Target, a Bacteroidota protein containing a tyrosine-tRNA ligase SYY-like C-terminal domain: MNIEERDLLDIFEGVPQFDIAKSDLEPGIQIIDLLAQKSKVFQSNGEARRMLQSNAVSINKLKVTADKVLKLDDLIKGKYILVQKGKKNYFLLKVV

Starting nanobody, numbered sequentially along the chain: QVQLVESGGGLVQAGGSLRLSCAASGLTFSTYSMGWFRQAPGKEREFVAAIIWDDLINYADSVKGRFTISRDNSKNTQYLQMNSLKPEDTAVYYCAAFSFSGFGFRGGGAYWGQGTQVTVSS

Predicted complex (target, then binder):
């Protein structure tokens, strides 16, 4: 039995969410562009770079660096990306 | 082989308490998110509680304030403390473990226990 989309939404109820265009992910997107430009997980590219350099950012529970390129294969249930910023700030990106 | 085994279910009077346990083998809970779901006869499975990574804990509104999820990584076990039980809490309770590791975690790796019956009598 796999996690259903409903289960994921229930588990992450109340976590801030951003919509991301599927067309932005299809060619691959740089992690800084995703987190600071296509969403507002970070307020600026500079902020995103500093936190990525300090190993304070995780995508789908894996630490990532500034050279990460995200693709459709990185999606949970073909639709979601879970972002952890530092230890306590979680964001759910929904691909539309 | 991954196994999740629930225990601690049973019959209890309304207002009472039960503590469910879920012991894991073949995986390490400290690297998984974990949770509890329940299903009453004739109803769809519903979310009860989860621990995501190290510190994000979430509960269904219907159990918030009455149920507490926890884990003991040294025993590879998660728990659901259920207080102030009501007849509407009657269900089979399922332990679950979720893996979000790896880029490309598509289809969601989830492991489920066999379930343990909780019956709350009025």
């Amino acid at each position: 039995m796999n996690i259903e989309e409903r289960d994921l939404l229930d588990i992450f109820e109340g976590v801030p969410q951003f919509d991301i265009a599927k067309s932005d992910l299809e060619p691959g997107i740089q992690i800084i562009d995703l987190l600071a430009q296509k969403s507002k997980v970070f307020q600026s590219n500079g902020e995103a770079r500093r936190m990525l350099q300090s190993n304070a950012v995780s995508i789908n529970k894996l630490k990532v660096t500034a050279d990460k390129v995200l693709k459709l294969d990185d999606l949970i249930k073909g639709k979601y990306i879970l972002v952890q910023k530092g230890k306590k700030n979680y964001f759910l990106l929904k691909v539309v | 082989q991954v196994q999740l085994v629930e225990s601690g279910g049973g019959l209890v009077q309304a207002g009472g308490s039960l503590r469910l346990s879920c012991a894991a083998s073949g995986l390490t809970f400290s690297t998984y998110s974990m949770g509890w779901f329940r299903q009453a006869p004739g109803k769809e499975r519903e979310f009860v509680a989860a621990i995501i990574w190290d510190d994000l804990i979430n509960y269904a509104d219907s159990v918030k304030g009455r149920f507490t999820i926890s884990r003991d990584n040294s025993k590879n076990t998660q728990y659901l403390q259920m207080n102030s039980l009501k007849p509407e809490d009657t269900a089979v309770y399922y332990c679950a473990a979720f893996s979000f590791s790896g880029f490309g975690f598509r289809g969601g790796g989830a492991y489920w226990g066999q379930g343990t019956q909780v019956t709350v009598s009025s």

The site combines the target's N-terminal loop and helix (Met1 to Phe12) with loops around Lys61, Ile76 and Lys87 and strands bearing Leu82 and Tyr90. Initially, the nanobody's framework meets the N-terminal end, with salt bridges from Glu44 to target Arg6 and from Arg45 to target Asp7. CDR2 covers target Ile11, Phe12 and Tyr90, while CDR3 reaches Ile3, Leu8 and Ile76. All structures and binding effects here come from computation, with nothing measured at the bench.

## G108W

G108W is predicted to leave binding about the same. Gly108 in CDR3 has no persistent contact, and the tryptophan only grazes target Ile3 and Lys77, probably burying too little surface to matter. The starting design remains the running best.

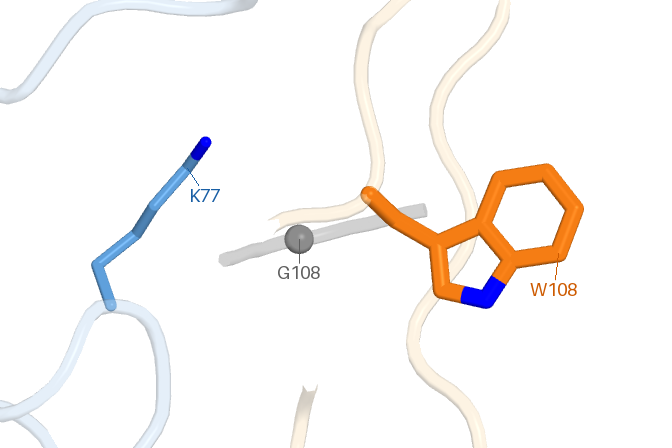
G108W beside target Lys77, with the old residue gray, the new one orange and the target's residues blue. The close-ups each come from a single predicted structure, whose polar contacts are dashed; the discussion ignores those that don't recur across predictions.

## I52F/F105Y

Predicted binding is essentially unchanged by I52F/F105Y. In CDR2, Phe52 keeps the isoleucine's contacts with target Ile11 and Phe12 and adds Tyr90. In CDR3, position 105 leaves target Ile76 for Gly78 and hydrogen bonds, backbone to backbone, with Asp73 and Leu75. The hydrogen bond to target Tyr90 passes from binder Asp55 to Asp54. Gains and losses may cancel, and neither substitution is kept.

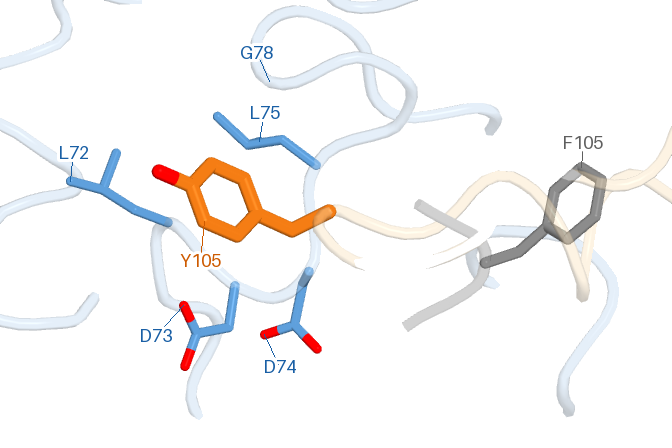
F105Y near target Asp73, Leu75 and Gly78, with the old binder laid onto the new pose.

## F103Y/G107S

F103Y/G107S makes no appreciable difference to predicted binding. Phe103 rests against target Asp74, whereas the tyrosine finds no lasting partner. Ser107 brushes target Asn2, as the glycine does, and also Lys77. Neither new hydroxyl makes a steady hydrogen bond to the target, and the pair is dropped.

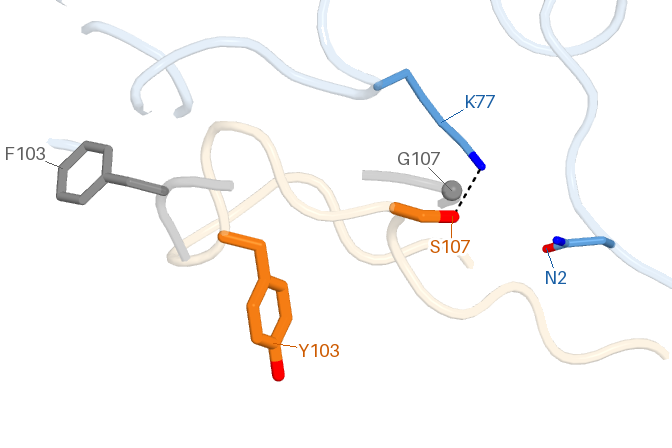
F103Y/G107S with target Asn2 and Lys77, the old binder superposed on the new pose.

## W53S/F105Y

W53S/F105Y is predicted to stabilize the complex and becomes the running best. Trp53 in CDR2 spreads over target Asn60, Lys61, Leu82, Gln84 and Tyr90. Serine gives up that coverage and replaces Asp55 as the hydrogen-bond partner of target Tyr90. Target Lys61 gains hydrogen bonds from binder Ser33 and the backbone of Ile52, suggesting that removing the indole lets it settle against the nanobody.

Meanwhile, position 105 moves from target Ile76 to Leu72, Asp73 and Gly78, and binder Arg45 bonds to the target's Asn2 backbone. This mutant alone cannot divide the credit between its substitutions.

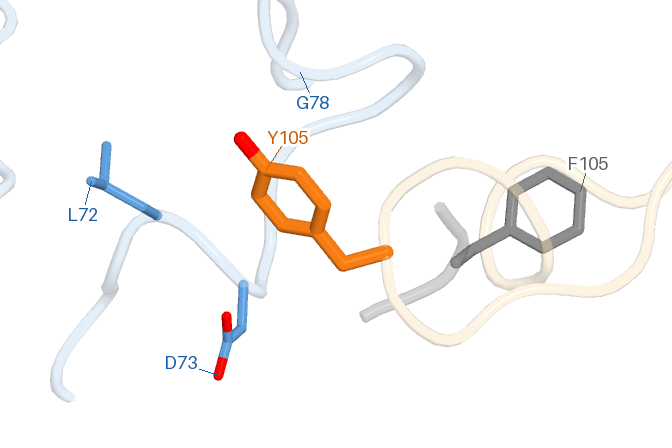
F105Y with target Leu72, Asp73 and Gly78, the old binder overlaid on the new pose.

## S33D/I52E/F103T

S33D/I52E/F103T is predicted to bind far worse and is discarded. No reliable placement emerges, so only the old contacts can guide us. Ser33 bonds to target Lys61, Ile52 lies against Ile11 and Phe12, and Phe103 by now touches Ile3 and Ile76. A carboxylate at 52 would be costly to bury against such nonpolar partners, but any of the substitutions could contribute.

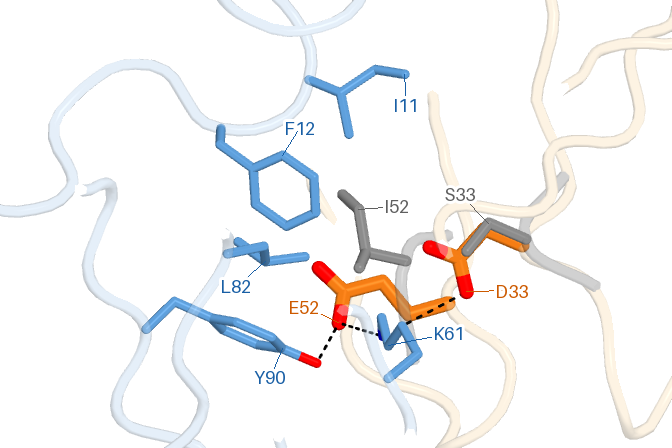
I52E and S33D with target Ile11, Phe12, Lys61, Leu82 and Tyr90.

## I52N/F98A/Y105F

I52N/F98A/Y105F is predicted to destabilize the complex severely, and its pose is too uncertain to read. Asparagine makes position 52 polar beside target Ile11 and Phe12, alanine removes the ring that covers Ile3 and Ile11, and position 105 loses its hydroxyl. Loss of hydrophobic cover over the target's helix is a plausible cause, though untested separately. The running best stands.

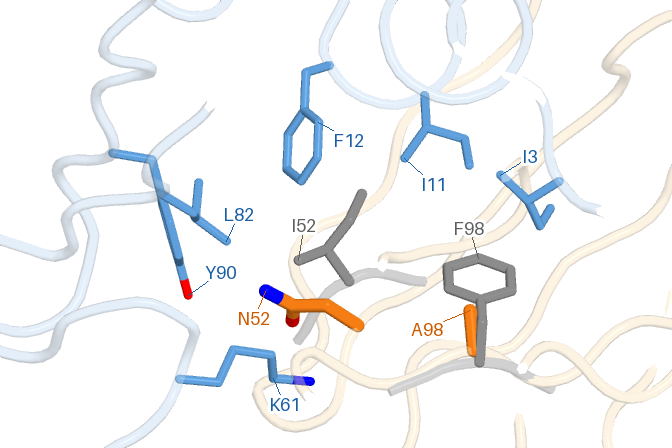
I52N and F98A with target Ile3, Ile11, Phe12 and Lys61, the mutant laid onto the earlier design's pose.

## A110D

A110D is predicted to bind better and is carried forward. Ala110 in CDR3 simply touches target Ile3; aspartate keeps that contact and adds a hydrogen bond to the Ile3 backbone. A loop near a chain terminus often leaves amide groups exposed, and a short carboxylate is well suited to accept a bond from one. That probably explains the gain.

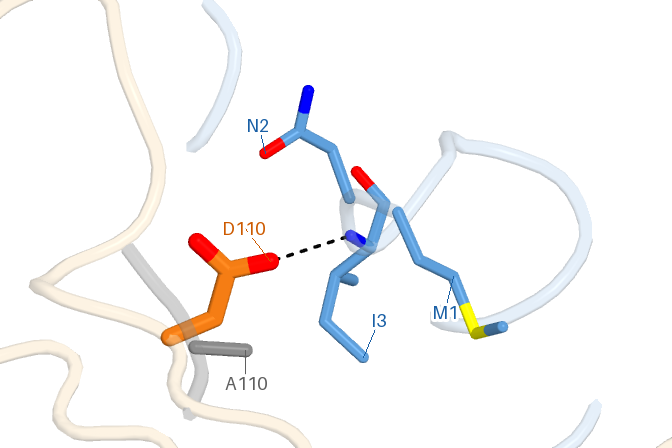
A110D beside target Met1, Asn2 and Ile3.

## D55E/G102I/G108W

With D55E/G102I/G108W the complex is predicted to be more stable, giving a new running best. Glu55 lies along target Lys87 and Lys88, as the aspartate does. Gly102 grazes target Leu62, while Ile102 has no regular partner. The clearest change is at 108, where the glycine makes no contact and the tryptophan nestles among target Ile3, Leu8, Ile76 and Lys77.

That largely nonpolar patch suits an indole. Yet G108W alone is neutral in the starting design, so any benefit from it seems to depend on the accompanying or earlier substitutions.

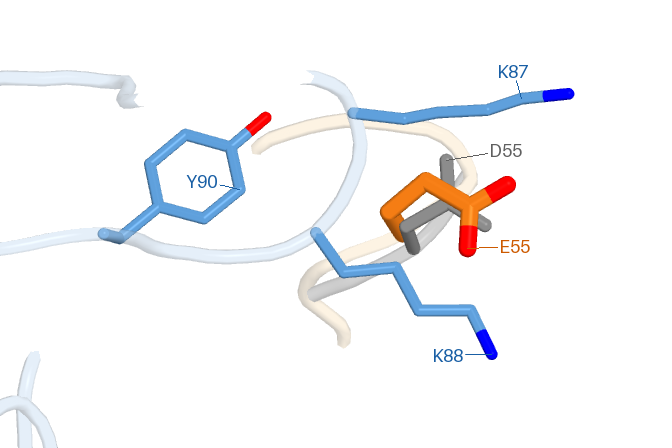
D55E with target Lys87, Lys88 and Tyr90.

## S101E

S101E is predicted to bind worse and is not kept. Serine and glutamate at this CDR3 position both touch target Leu62, so the contacts do not explain the loss. Possibly the carboxylate sheds water beside the leucine without gaining a polar partner.

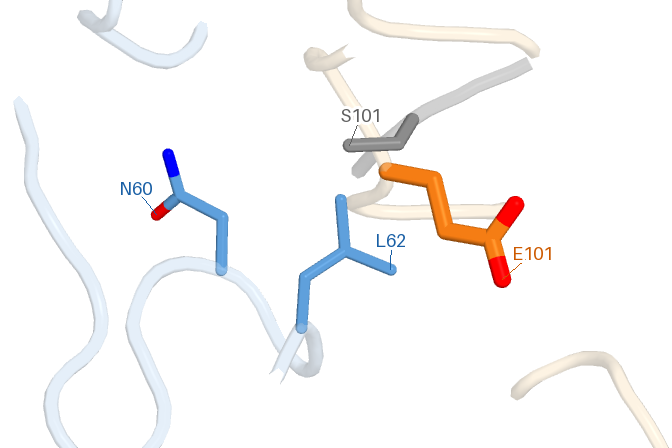
S101E near target Asn60 and Leu62.

## S53W

Restoring tryptophan with S53W is predicted to destabilize the complex greatly, so serine stays. The indole touches target Lys61 and Leu82, but the serine's hydrogen bond to Tyr90 disappears, as do the bonds to Lys61 from binder Ser33 and the Ile52 backbone. Binder Ile102 picks up target Asn60 and Leu62, evidently without compensating. This single reversal supports the inference that a small residue at 53 makes room for the polar network.

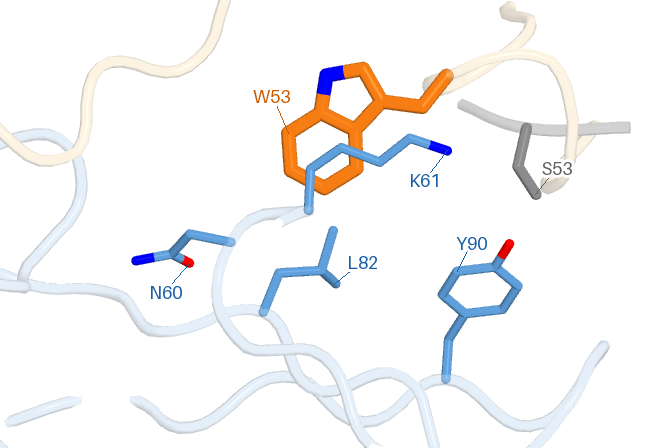
S53W among target Asn60, Lys61, Leu82 and Tyr90.

## I52F

I52F is predicted to bind much worse and is set aside. The ring still meets target Ile11 and Phe12, but the backbone bond from position 52 to Lys61 is lost. Binder Leu56 also leaves target Val15, and Phe100 leaves Asn60, although Ile102 gains Asn60 and Asp74. The same substitution is tolerated alongside F105Y in the starting design, which has no such Lys61 bond to lose. The extra bulk therefore seems to conflict with the arrangement that has formed since.

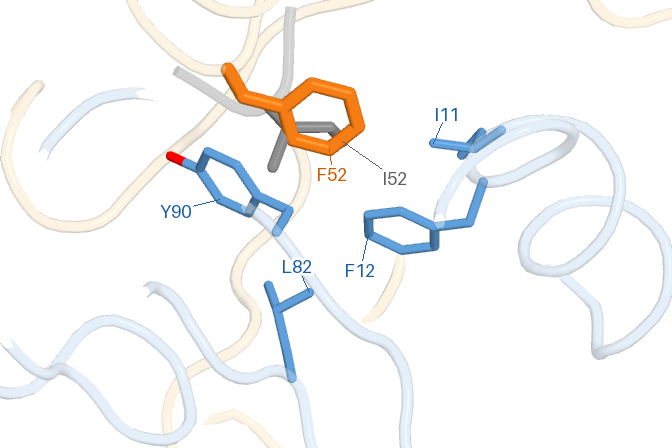
I52F with target Ile11, Phe12, Leu82 and Tyr90.

## N58L

N58L is predicted to stabilize the complex and takes over as the running best. Asn58 in CDR2 hydrogen bonds to the target backbone at Ile11 and Glu13; leucine instead sits against Ile11, Phe12 and Val15. Burying this hydrophobic patch appears to be worth more than bonds that water could also supply. Elsewhere, binder Arg106 gains a bond to the target's Asp73 backbone, while Ile52 and Phe98 lose touch with Ile11.

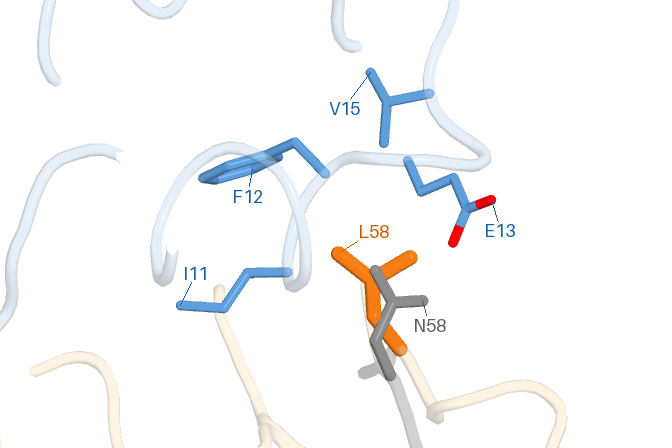
N58L beside target Ile11, Phe12, Glu13 and Val15.

## F100I

The F100I mutant is predicted to bind far worse, and phenylalanine is retained. Its ring extends from CDR3 to target Phe12, Asn60, Lys61, Ile76 and Leu82, whereas isoleucine reaches only Lys61 and Ile76. Binder Arg106 also lets go of target Asp73, and Leu56 of Val15. Hydrophobicity alone seems insufficient here: the shorter, branched side chain probably underfills the space.

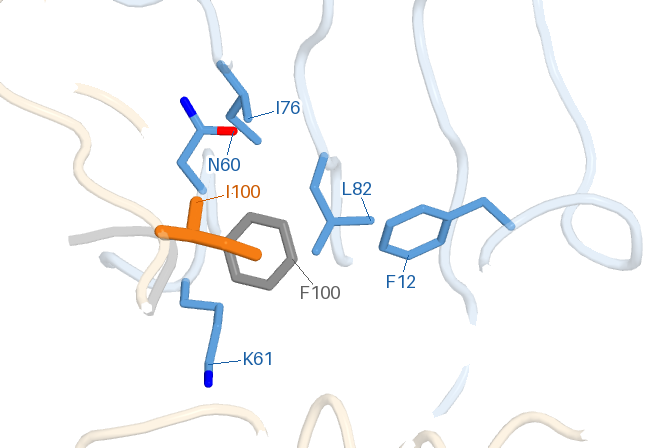
F100I among target Phe12, Asn60, Lys61, Ile76 and Leu82.

## D110G

D110G is predicted to destabilize the complex markedly and is rejected. Glycine merely skims target Met1, Asn2 and Ile3, forfeiting the aspartate's bond to the Ile3 backbone. Binder Arg45 loses its bond to the Asn2 backbone too, and contacts in CDR2 thin out. Together with A110D, this suggests that aspartate helps hold the target's N-terminus in place, though glycine's flexibility may add to the cost.

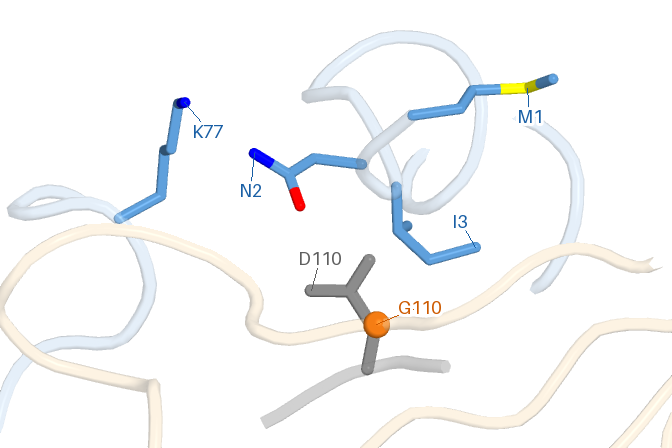
D110G near target Met1, Asn2, Ile3 and Lys77.

## E55R

For E55R the prediction is worse binding, so glutamate remains. Both side chains lie along target Lys87 and Lys88, but arginine brings a positive charge close to Lys87. Repulsion is the likely cause, even though the glutamate makes no steady salt bridge. Binder Arg106 also loses its bond to the target's Asp73 backbone.

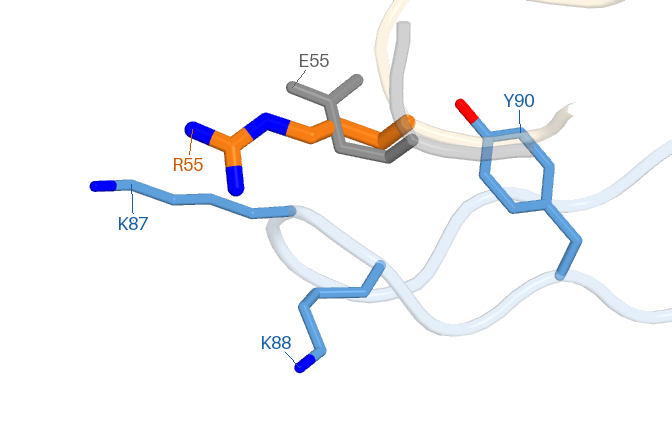
E55R with target Lys87, Lys88 and Tyr90.

## W108L/D110H

W108L/D110H is predicted to bind much worse and is not adopted. Leu108 keeps target Ile3 but abandons the tryptophan's contacts with Leu8, Ile76 and Lys77. His110 still touches Ile3, but hydrogen bonds to Asn2 instead of the Ile3 backbone. Binder Arg106 also parts from target Asp73. Either the reduced cover or the altered bond could be responsible.

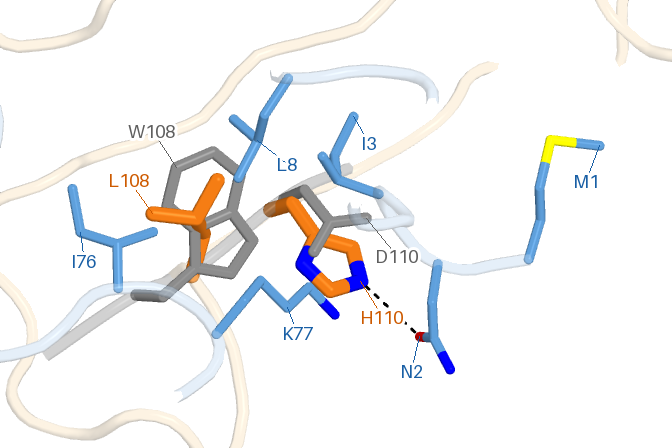
W108L/D110H with target Asn2, Ile3, Leu8, Ile76 and Lys77.

## L56I/W108F

L56I/W108F is predicted to destabilize the complex substantially, leaving the running best unchanged. Position 56 keeps target Tyr90 but trades Val15 for Lys88, while Phe108 touches the same residues as the tryptophan. Binder Ser53 loses its bond to target Tyr90, and Arg106 loses both its bond to the Asp73 backbone and its salt bridge with Asp74. Branching at 56 may shift CDR2, or the smaller ring may loosen CDR3; the two cannot be separated.

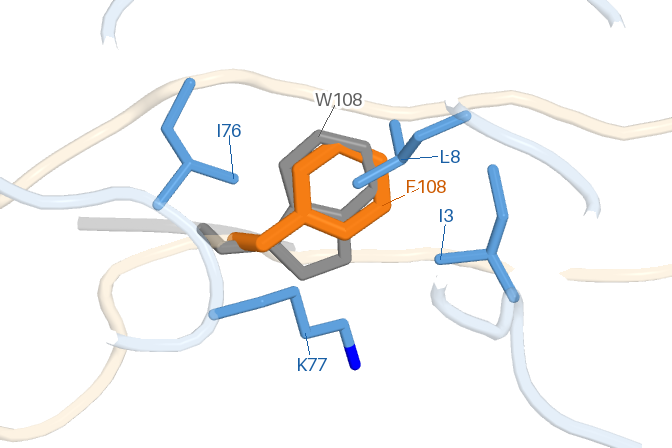
W108F among target Ile3, Leu8, Ile76 and Lys77.

## The overall best

The best design is the N58L mutant, which carries W53S/D55E/N58L/G102I/F105Y/G108W/A110D relative to the start. It is predicted to bind far better than the starting nanobody, with a confidently modelled interface.

Final sequence: QVQLVESGGGLVQAGGSLRLSCAASGLTFSTYSMGWFRQAPGKEREFVAAIISDELILYADSVKGRFTISRDNSKNTQYLQMNSLKPEDTAVYYCAAFSFSIFGYRGWGDYWGQGTQVTVSS

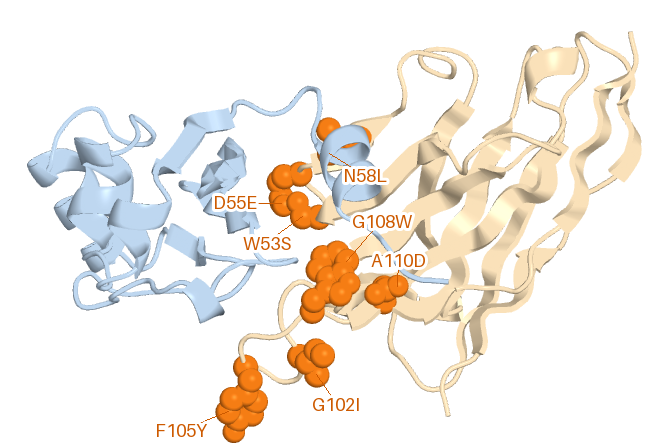
The whole final complex, with the target pale blue, the binder pale orange and side chains that differ from the start as orange spheres.

## What this target wants

The predictions favor well-fitted hydrophobic side chains over the target's nonpolar surface: phenylalanine at binder position 100 between Phe12, Ile76 and Leu82, leucine at 58 over Ile11, Phe12 and Val15, and isoleucine at 52 against Phe12. Binder Trp108 and Leu56 extend this cover, though their individual worth is less certain. Ile102 and Tyr105 make no steady contact in the final model and may be passengers.

Around that core, the predictions favor precise polar contacts: a small serine at binder position 53 that bonds to target Tyr90 and leaves room for Lys61, aspartate at 110 for the Ile3 backbone, and an acidic residue at 55 beside Lys87 and Lys88. Binder Arg106 pairs with target Asp73 and Asp74, and framework Glu44 and Arg45 with Arg6 and Asp7, although none of these is tested by substitution.

The changes to avoid, as modelled, are bulky aromatics at 53 or, once the Lys61 bonds have formed, at 52, along with isoleucine at 100, glycine at 110, arginine at 55 and glutamate at 101. Polar residues at 52 also look unfavorable, but that evidence comes only from combined substitutions.